Scientist: The surface this binder covers is a patch where a helix, a strand and nearby loops meet. It offers acidic side chains, greasy ones and some reachable backbone. The target is a YraN family protein from Bacteria candidate phyla, perhaps one domain of it, and the binder is a 78-residue minibinder.
Target sequence: MAISLKQKGYQSENLVKDHYLNLGYRFLHANRTIPGGEIDLIFESDSELVFIEVKTVDHTEDLENYITKSKLKALERSVESYITKYPTSKDLRIDVAFLQQGKIIEIYENITNT
Starting binder: MTADELINQFRAAVAMLRYRLGNRGASADERRAAARALVDEYLERVGDFSPEDQRRILEELREGGERIAAGPTRPPRR

Modelled complex:
Amino acid sequence: MAISLKQKGYQSENLVKDHYLNLGYRFLHANRTIPGGEIDLIFESDSELVFIEVKTVDHTEDLENYITKSKLKALERSVESYITKYPTSKDLRIDVAFLQQGKIIEIYENITNT
Amino acid sequence: MTADELINQFRAAVAMLRYRLGNRGASADERRAAARALVDEYLERVGDFSPEDQRRILEELREGGERIAAGPTRPPRR
């Protein structure tokens, strides 16, 4: 049975969700659409809000090429919109989780344009 | 714009500024300058509000400025 692109997306997001739950983070939202964009996963700890972009990749070389400045800037705008609607005193963190063939191969923690 | 909306906008700006400053390893002097600049930006709008709302906004500006100047409270990365 062939797995659709939507099912592959759900499998990738579920793997990342399980990873962060196992680290002790609390799940808040998946696929949150807000003015300015969409955020794949949102988790929290006592001190942080963690916003996660999930990327499936074909190659493990040059992973940074999957994170463009314009994409990260759009993600930051989405984060700002989220915290304007849901005020917080927690610090912000943006992570990118890379998956290949159903496995998490790398997580870049705390990515920023500046 | 209501006072609550301005306060929420300011709080979001504080959180984003702390995020950017923390990630680039900003110095204490840079944090104080950034805090002052953001607070000054919002102070220009305080006069448009009632005296009751001005008091609320000013309290938030003081707290936010202190949070920016104090630096990150992040758990260790990696």
What holds the two together at the outset?

Colleague: Everything here is computed, not measured: structures and outcomes both come from a model's view of the interface, and real binding is unknown. In the modelled complex, the binder's helix 1 does most of the work. Its A12, A15, M16 and Y19 lie against the target's I83, T84, L92 and I94, while R18 and R20 form salt bridges with the target's D91 and E76. From helix 3, R67 hydrogen-bonds to the backbone of the target's S89. In the binder's tail, T73 reaches the target's D91 and R74 pairs with its E48.

Scientist: Take the two arginines that face acids. Would R20E with R74Y make the binder better?

Colleague: Probably not; it looks far worse, so the parent stays. R20 pairs with the target's E76 and R74 with its E48. The model finds no pose it trusts for the variant, so the new contacts can't be read. A likely factor is charge: E20 would put an acid near an acid, and Y74 has no positive charge to offer E48.

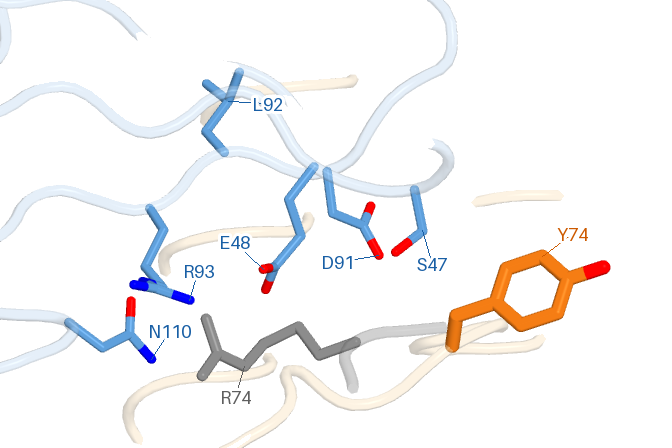
The R74Y replacement, old side chain gray and new one orange, laid onto the earlier design's pose, with the target's E48, D91, R93 and N110 among the residues in blue. The close-ups each come from a single predicted structure, whose polar contacts are dashed; the text follows the consensus of the predictions, so the two can differ.

Scientist: What happens to affinity for the target when R20K and R77I are introduced into the binder?

Colleague: Predicted affinity holds steady, and the parent is kept. K20 keeps the positive charge but shows no lasting contact with the target's E76. In the tail, R77 lies on the target's N110, and I77 only grazes N110 and E109. Perhaps neither original contact contributes much by itself, since both weaken at little predicted cost.

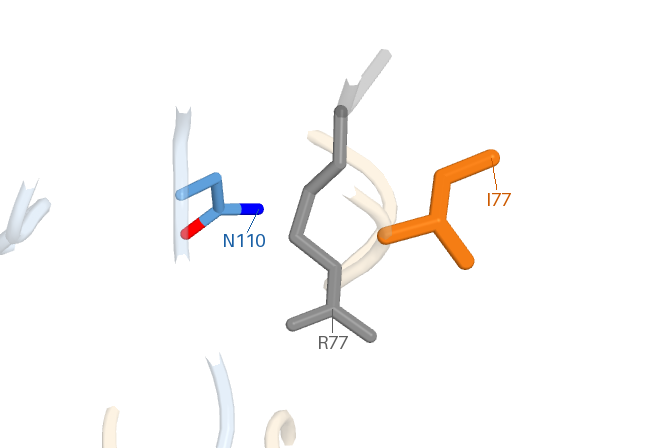
The R77I replacement near the target's N110, with the old binder laid onto the new pose.

Scientist: If you can, tell me: with A12V, A15Q and P75R, does the binder become less sticky toward the target?

Colleague: No, it is predicted to become stickier, and all three replacements go into the parent. V12 still covers the target's I83 and T84 and adds E80. A15 only rests on the target's L92, whereas Q15 hydrogen-bonds to the backbone of T88 and K90 and lies on S89. R75 touches nothing steadily. M16 loses L92 and R74 loses N110, so the gain isn't free. My inference is that a bulkier nonpolar residue at 12 and a polar one at 15 suit their surroundings, though the variant doesn't separate them.

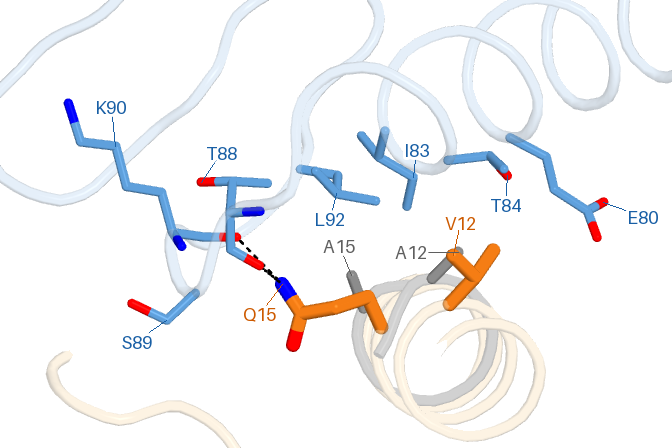
The A12V and A15Q replacements beside the target's E80, I83, T84, T88, S89, K90 and L92.

Scientist: We're deciding which designs to keep, so should the variant with Q15R, R18L and Y19A bind the target worse than the parent?

Colleague: Yes, far worse by prediction, and it is dropped. The parent's Q15 holds the backbone at T88 and K90, R18 pairs with D91, and Y19 covers E76, L92 and I94 while hydrogen-bonding to the backbone of I111. No trustworthy pose emerges for the variant. Losing a charge at 18 and an aromatic ring at 19 would plausibly hurt, but the three can't be told apart.

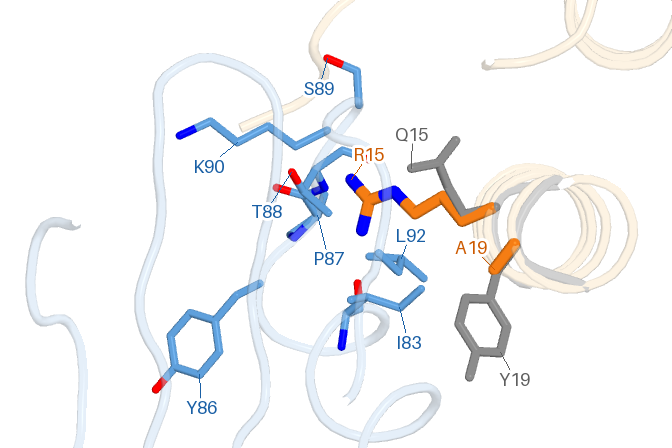
The Q15R and Y19A replacements laid onto the earlier design's pose, near the target's I83, T88, S89, K90 and L92.

Scientist: Would Q15S, M16A and Y19F together make the binder better?

Colleague: Probably not; it looks far worse, and the parent is unchanged. M16 rests on the target's E80 and I83 in the parent; Q15 and Y19 play the roles just described. The model can't place this variant reliably. S15 and A16 are both smaller than what they replace, which may leave the helix with less to hold on to.

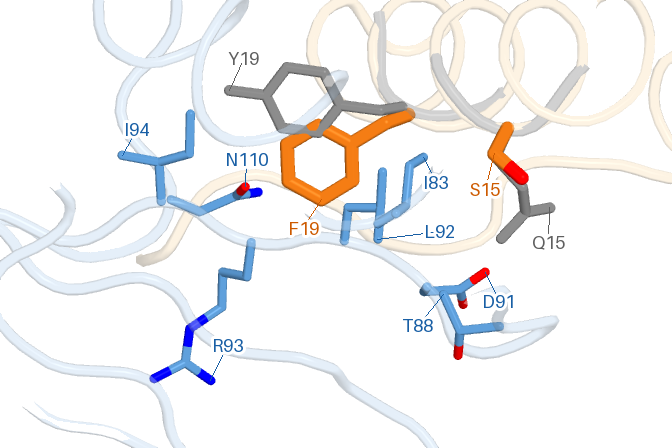
The Q15S and Y19F replacements laid onto the earlier design's pose, near the target's I83, T88, L92 and I94.

Scientist: And what happens to affinity when Q15A and Y19F are introduced?

Colleague: Predicted affinity falls, though less drastically, and the parent stays. A15 gives up the hydrogen bonds to the backbone of T88 and K90 and merely brushes I83 and L92. F19 keeps E76, L92 and I94 and adds T112, but loses the hydrogen bond to the backbone of I111. A15 has no polar group in its side chain to replace what Q15 offered, a likely part of the loss; F19's share is unclear.

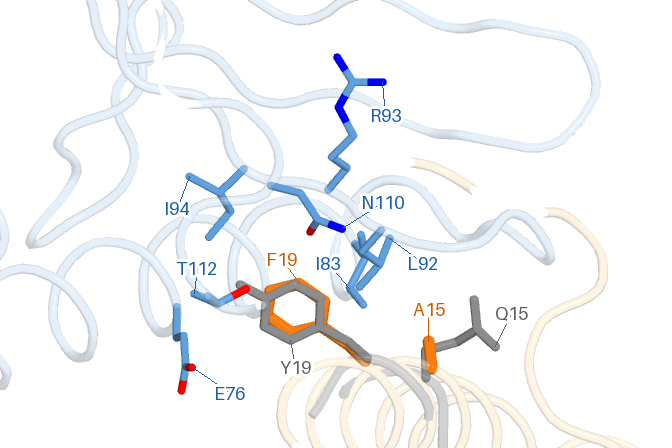
The Q15A and Y19F replacements beside the target's E76, I83, L92, I94 and T112.

Scientist: With Q15K and R75Y, does the binder become less sticky toward the target?

Colleague: Yes, far less sticky by prediction, so the parent carries on. Q15 is the contact at stake, because R75 has no steady partner. The variant yields no dependable pose. K15 would bring a positive charge close to the target's K90, which may be unwelcome, but Y75 came along too.

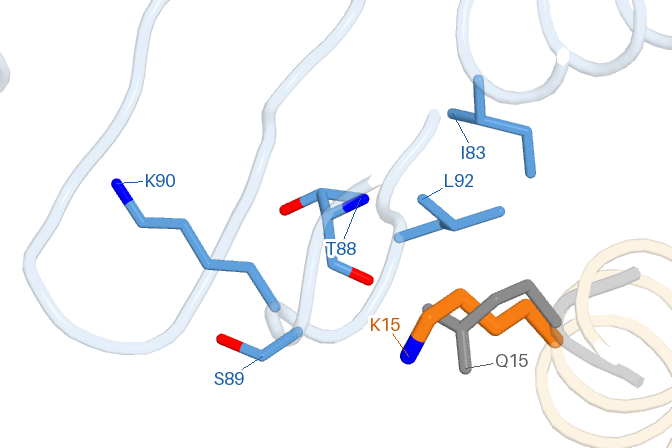
The Q15K replacement near the target's I83, T88, S89, K90 and L92.

Scientist: Should the variant with Y19F and E66R bind the target worse than the parent?

Colleague: No, it is predicted to bind better, and both replacements are carried forward. F19 stays on L92 and I94 and picks up T112, while giving up E76 and the hydrogen bond to the backbone of I111. On helix 3, neither E66 nor R66 has a steady target contact. Perhaps a purely nonpolar ring suits this greasy spot well enough to outweigh the lost hydrogen bond, though E66R might contribute in a way the contacts don't show.

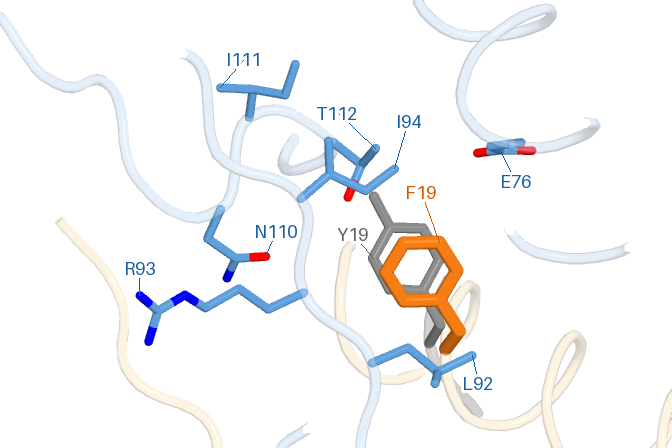
The Y19F replacement beside the target's E76, L92, I94, I111 and T112.

Scientist: Would R20D, N23D and R78L make the binder better?

Colleague: Probably not; it looks far worse, and the parent stays. R20 pairs with the target's E76, N23 hydrogen-bonds to its T112, and R78 lies on its E109. In the variant the binder sits differently: D20 and D23 both pair with the target's K73, and L78 lands on E64, I67, Y108 and I111. Two new acids probably disfavor the old position beside E76, and the new contacts don't make up for it.

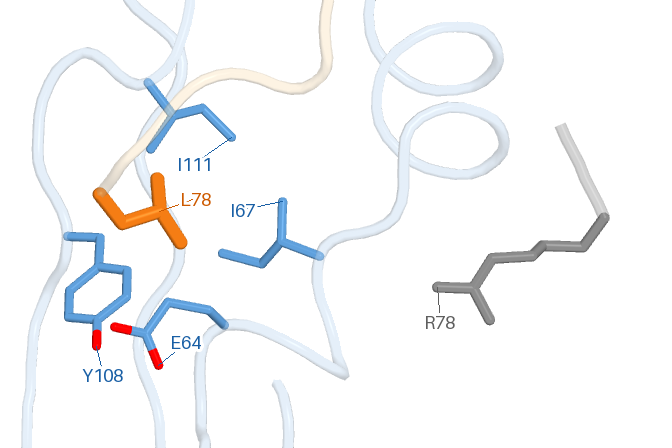
The R78L replacement near the target's E64, I67, Y108 and I111, with the old binder laid onto the new pose.

Scientist: What happens to affinity when V12S and R75H are introduced?

Colleague: Predicted affinity falls sharply, so neither is kept. V12 covers the target's E80, I83 and T84; S12 touches only P87, and the pose shifts. Q15 loses its hydrogen bond to the backbone of T88 and gains one to D91. R75 grazes N110, and H75 has no steady contact. Serine is smaller and more polar than valine, a poor match for I83, I'd infer.

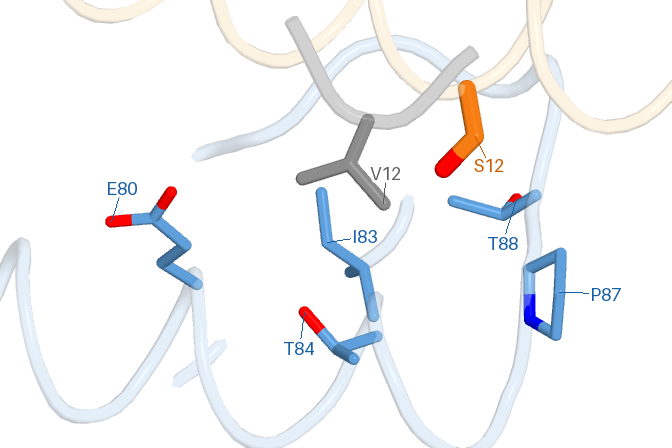
The V12S replacement beside the target's E80, I83, T84, P87 and T88.

Scientist: With V12I, F19Y and P76S, does the binder become less sticky toward the target?

Colleague: Yes, far less sticky by prediction, and the parent holds. I12 keeps I83 and T84 but loses E80. Y19 regains E76 and the hydrogen bond to the backbone of I111, yet loses T112. P76 lies on the target's E48 and its backbone hydrogen-bonds to N110; S76 does neither. That lost tail contact may matter, but the three effects are tangled.

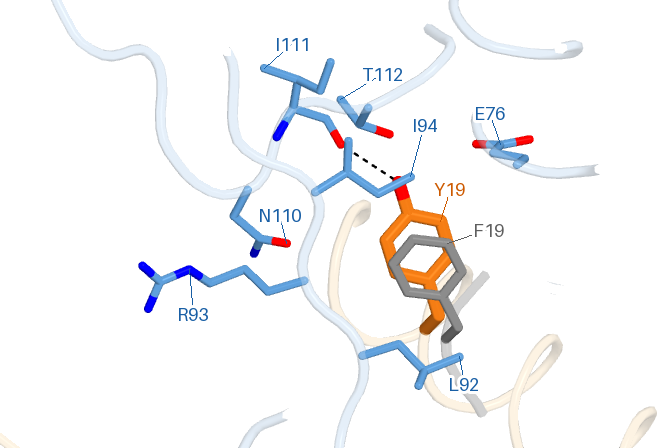
The F19Y replacement beside the target's E76, L92, I94, I111 and T112.

Scientist: Should the variant with R18H and T73H bind the target worse than the parent?

Colleague: Yes, far worse by prediction, and the parent stays. R18 has a salt bridge with the target's D91, and the backbone of T73 hydrogen-bonds to that same residue. H18 scarcely reaches D91, and H73 has no steady contact. Histidine is shorter than arginine and often uncharged, so it is probably a weaker partner for an acid.

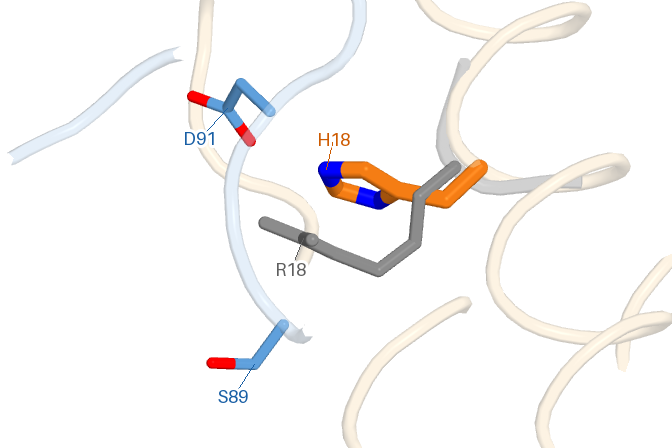
The R18H replacement near the target's S89 and D91.

Scientist: Would M16I and R75M make the binder better?

Colleague: Probably not; it looks far worse, and the parent is unchanged. Yet I16 still covers E80 and I83, just as M16 does. Around it, V12 and Q15 both lose I83, while V12 gains P87, Q15 gains T88 and F19 gains E76. M75 loses a faint touch on N110. These contacts don't account for so large a drop.

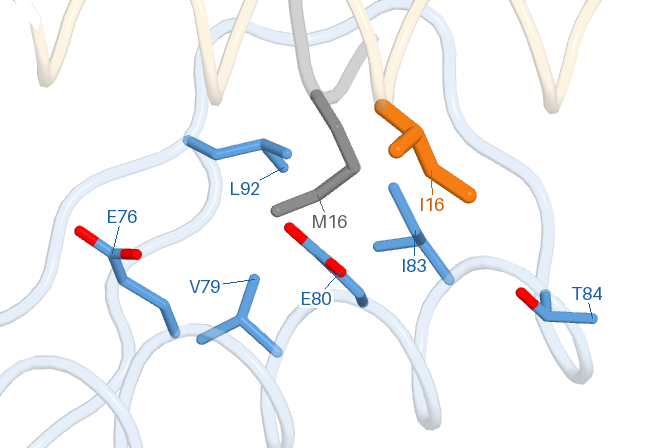
The M16I replacement beside the target's E76, V79, E80, I83, T84 and L92.

Scientist: What happens to affinity when N8D, T73I and R78K are introduced?

Colleague: Predicted affinity falls, a plain loss rather than a large one, and the parent stays. N8 lightly touches the target's T84 and P87; D8 has no steady contact. I73 loses the backbone hydrogen bond to D91, and K78 no longer lies on E109. Several modest losses probably add up, with no way to rank them.

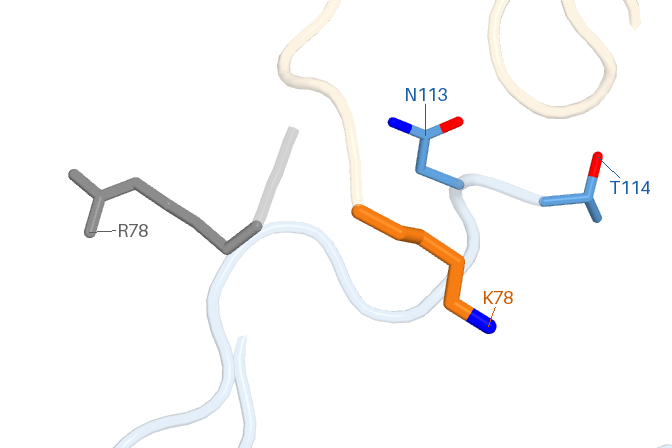
The R78K replacement near the target's N113 and T114, with the old binder laid onto the new pose.

Scientist: With N23Y and R78L, does the binder become less sticky toward the target?

Colleague: Yes, far less sticky by prediction, so the parent remains. N23 hydrogen-bonds to the target's T112 and lies against it. Y23 still lies on T112, but its hydrogen bond goes to E76 instead. L78 just skims E109. Tyrosine's bulk may fit poorly where asparagine sits, though R78L could share the blame.

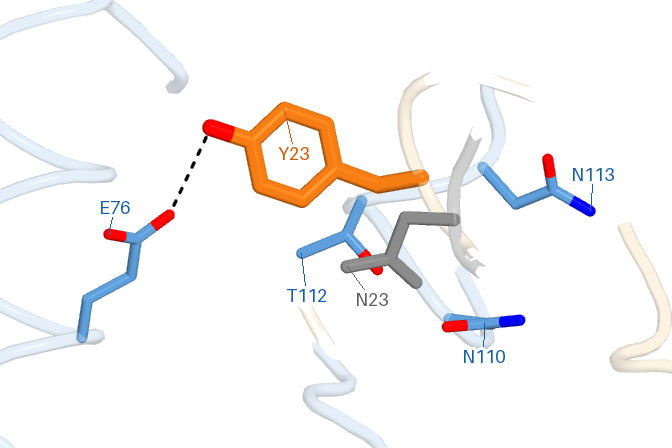
The N23Y replacement beside the target's E76, N110, T112 and N113.

Scientist: Should the variant with V12L and N23E bind the target worse than the parent?

Colleague: Yes, far worse by prediction, and it goes no further. V12 covers E80, I83 and T84, and N23 holds T112. The model commits to no pose for the variant. E23 would add a negative charge in the neighborhood of the target's E76, a plausible problem, but L12 can't be cleared.

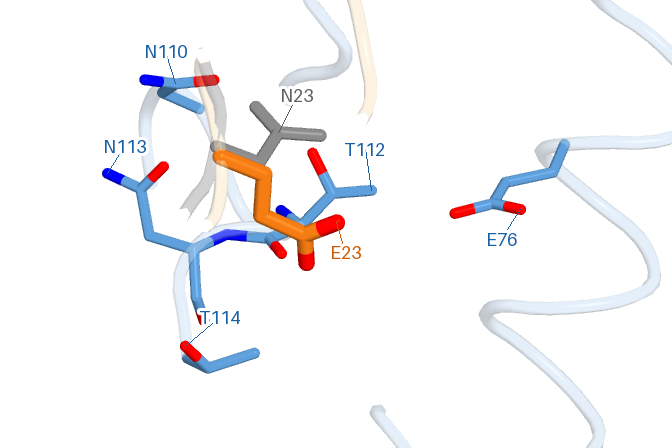
The N23E replacement laid onto the earlier design's pose, near the target's E76, N110, T112, N113 and T114.

Scientist: Would R18Y and R74Q make the binder better?

Colleague: Probably not; it looks far worse, and the parent stays. Y18 loses the salt bridge with D91 and finds no steady replacement. R74 has only a light touch on E48 and D91 in this parent, and Q74 has none. Q15 trades S89 for L92. Both replacements remove a positive charge facing acids, which likely hurts.

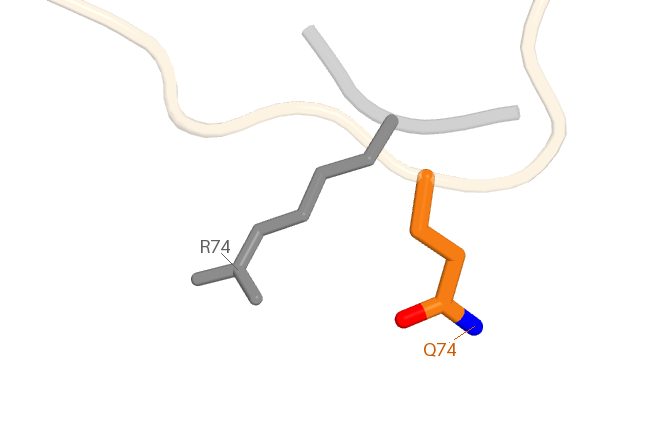
The R74Q replacement, with the old binder laid onto the new pose and no target residue close enough to be drawn.

Scientist: What happens to affinity when N8H and Q54R are introduced?

Colleague: Predicted affinity rises, and both replacements join the parent. N8 only brushes T84 and P87, while H8 lies on T84 and hydrogen-bonds to its backbone. Position 54, on helix 3, has no steady target contact before or after. The backbone of N23 also gains a hydrogen bond to T114. Histidine's larger, polar ring probably suits the spot, though Q54R isn't excluded as a contributor.

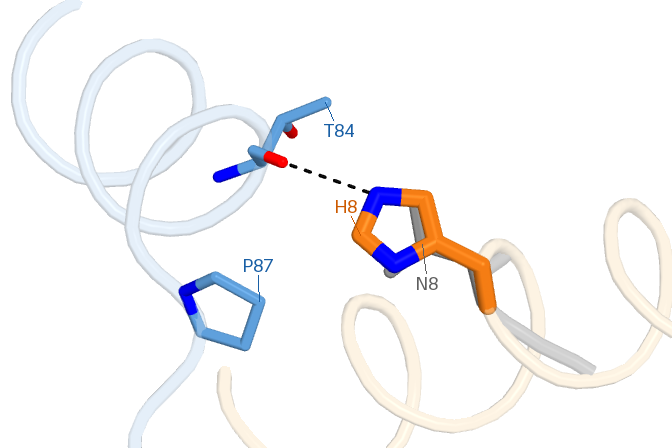
The N8H replacement beside the target's T84 and P87.

Scientist: With H8Y, R18E and R67W, does the binder become less sticky toward the target?

Colleague: Yes, far less sticky by prediction, and the parent stands. H8 holds T84, R18 pairs with D91, and R67 hydrogen-bonds to the backbone of S89. The variant has no pose worth reading. E18 would set an acid against D91, a likely source of repulsion, but the other two changes may matter as well.

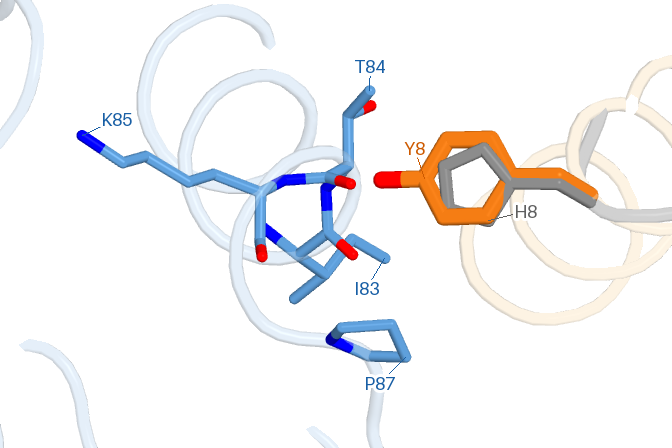
The H8Y replacement laid onto the earlier design's pose, near the target's I83, T84, K85 and P87.

Scientist: So which design comes out on top, and how does it compare with the start?

Colleague: The current parent, predicted to bind far better than the start. It carries N8H, A12V, A15Q, Y19F, Q54R, E66R and P75R.
Final binder: MTADELIHQFRVAVQMLRFRLGNRGASADERRAAARALVDEYLERVGDFSPEDRRRILEELREGGRRIAAGPTRRPRR

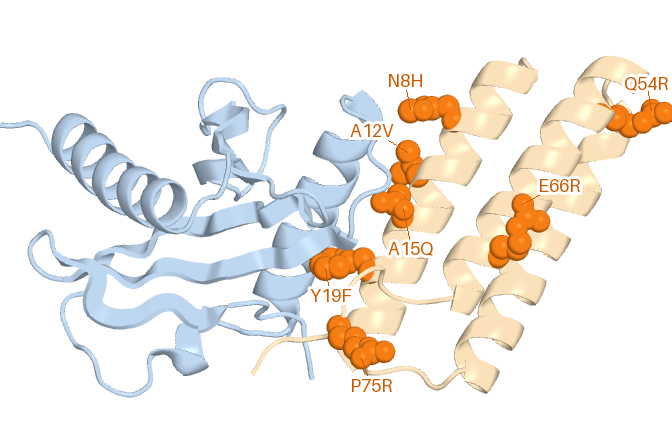
The whole final complex, target pale blue and binder pale orange, with the side chains that differ from the start shown as orange spheres.

Scientist: What does this target want from a binder, then?

Colleague: The predictions favor one helix that mixes greasy and polar contacts. Position 12 wants a mid-sized nonpolar side chain over the target's I83 and T84: valine does well, while serine, isoleucine and leucine all appear in losing variants. Position 16 favors methionine over alanine or isoleucine, though the isoleucine result lacks a clear reason. Position 19 wants an aromatic ring on L92 and I94, with phenylalanine favored over tyrosine.

Among the polar positions, 15 favors glutamine, which reaches the backbone of T88 and K90; alanine, serine, lysine and arginine all accompany losses. Position 8 favors histidine at T84, and 23 favors asparagine at T112. Position 18 wants arginine for D91, since every substitute tried there comes with a large predicted loss. Arginine also looks best at 74, near E48. Position 20 is more forgiving: lysine is tolerated, but acids appear only in far worse variants.

So avoid placing acids beside E76 or D91, and be wary of disturbing the contacts from R67, T73 and P76. Nearly all these replacements were tried in company, so treat each lesson as a lead to test singly, not a settled rule.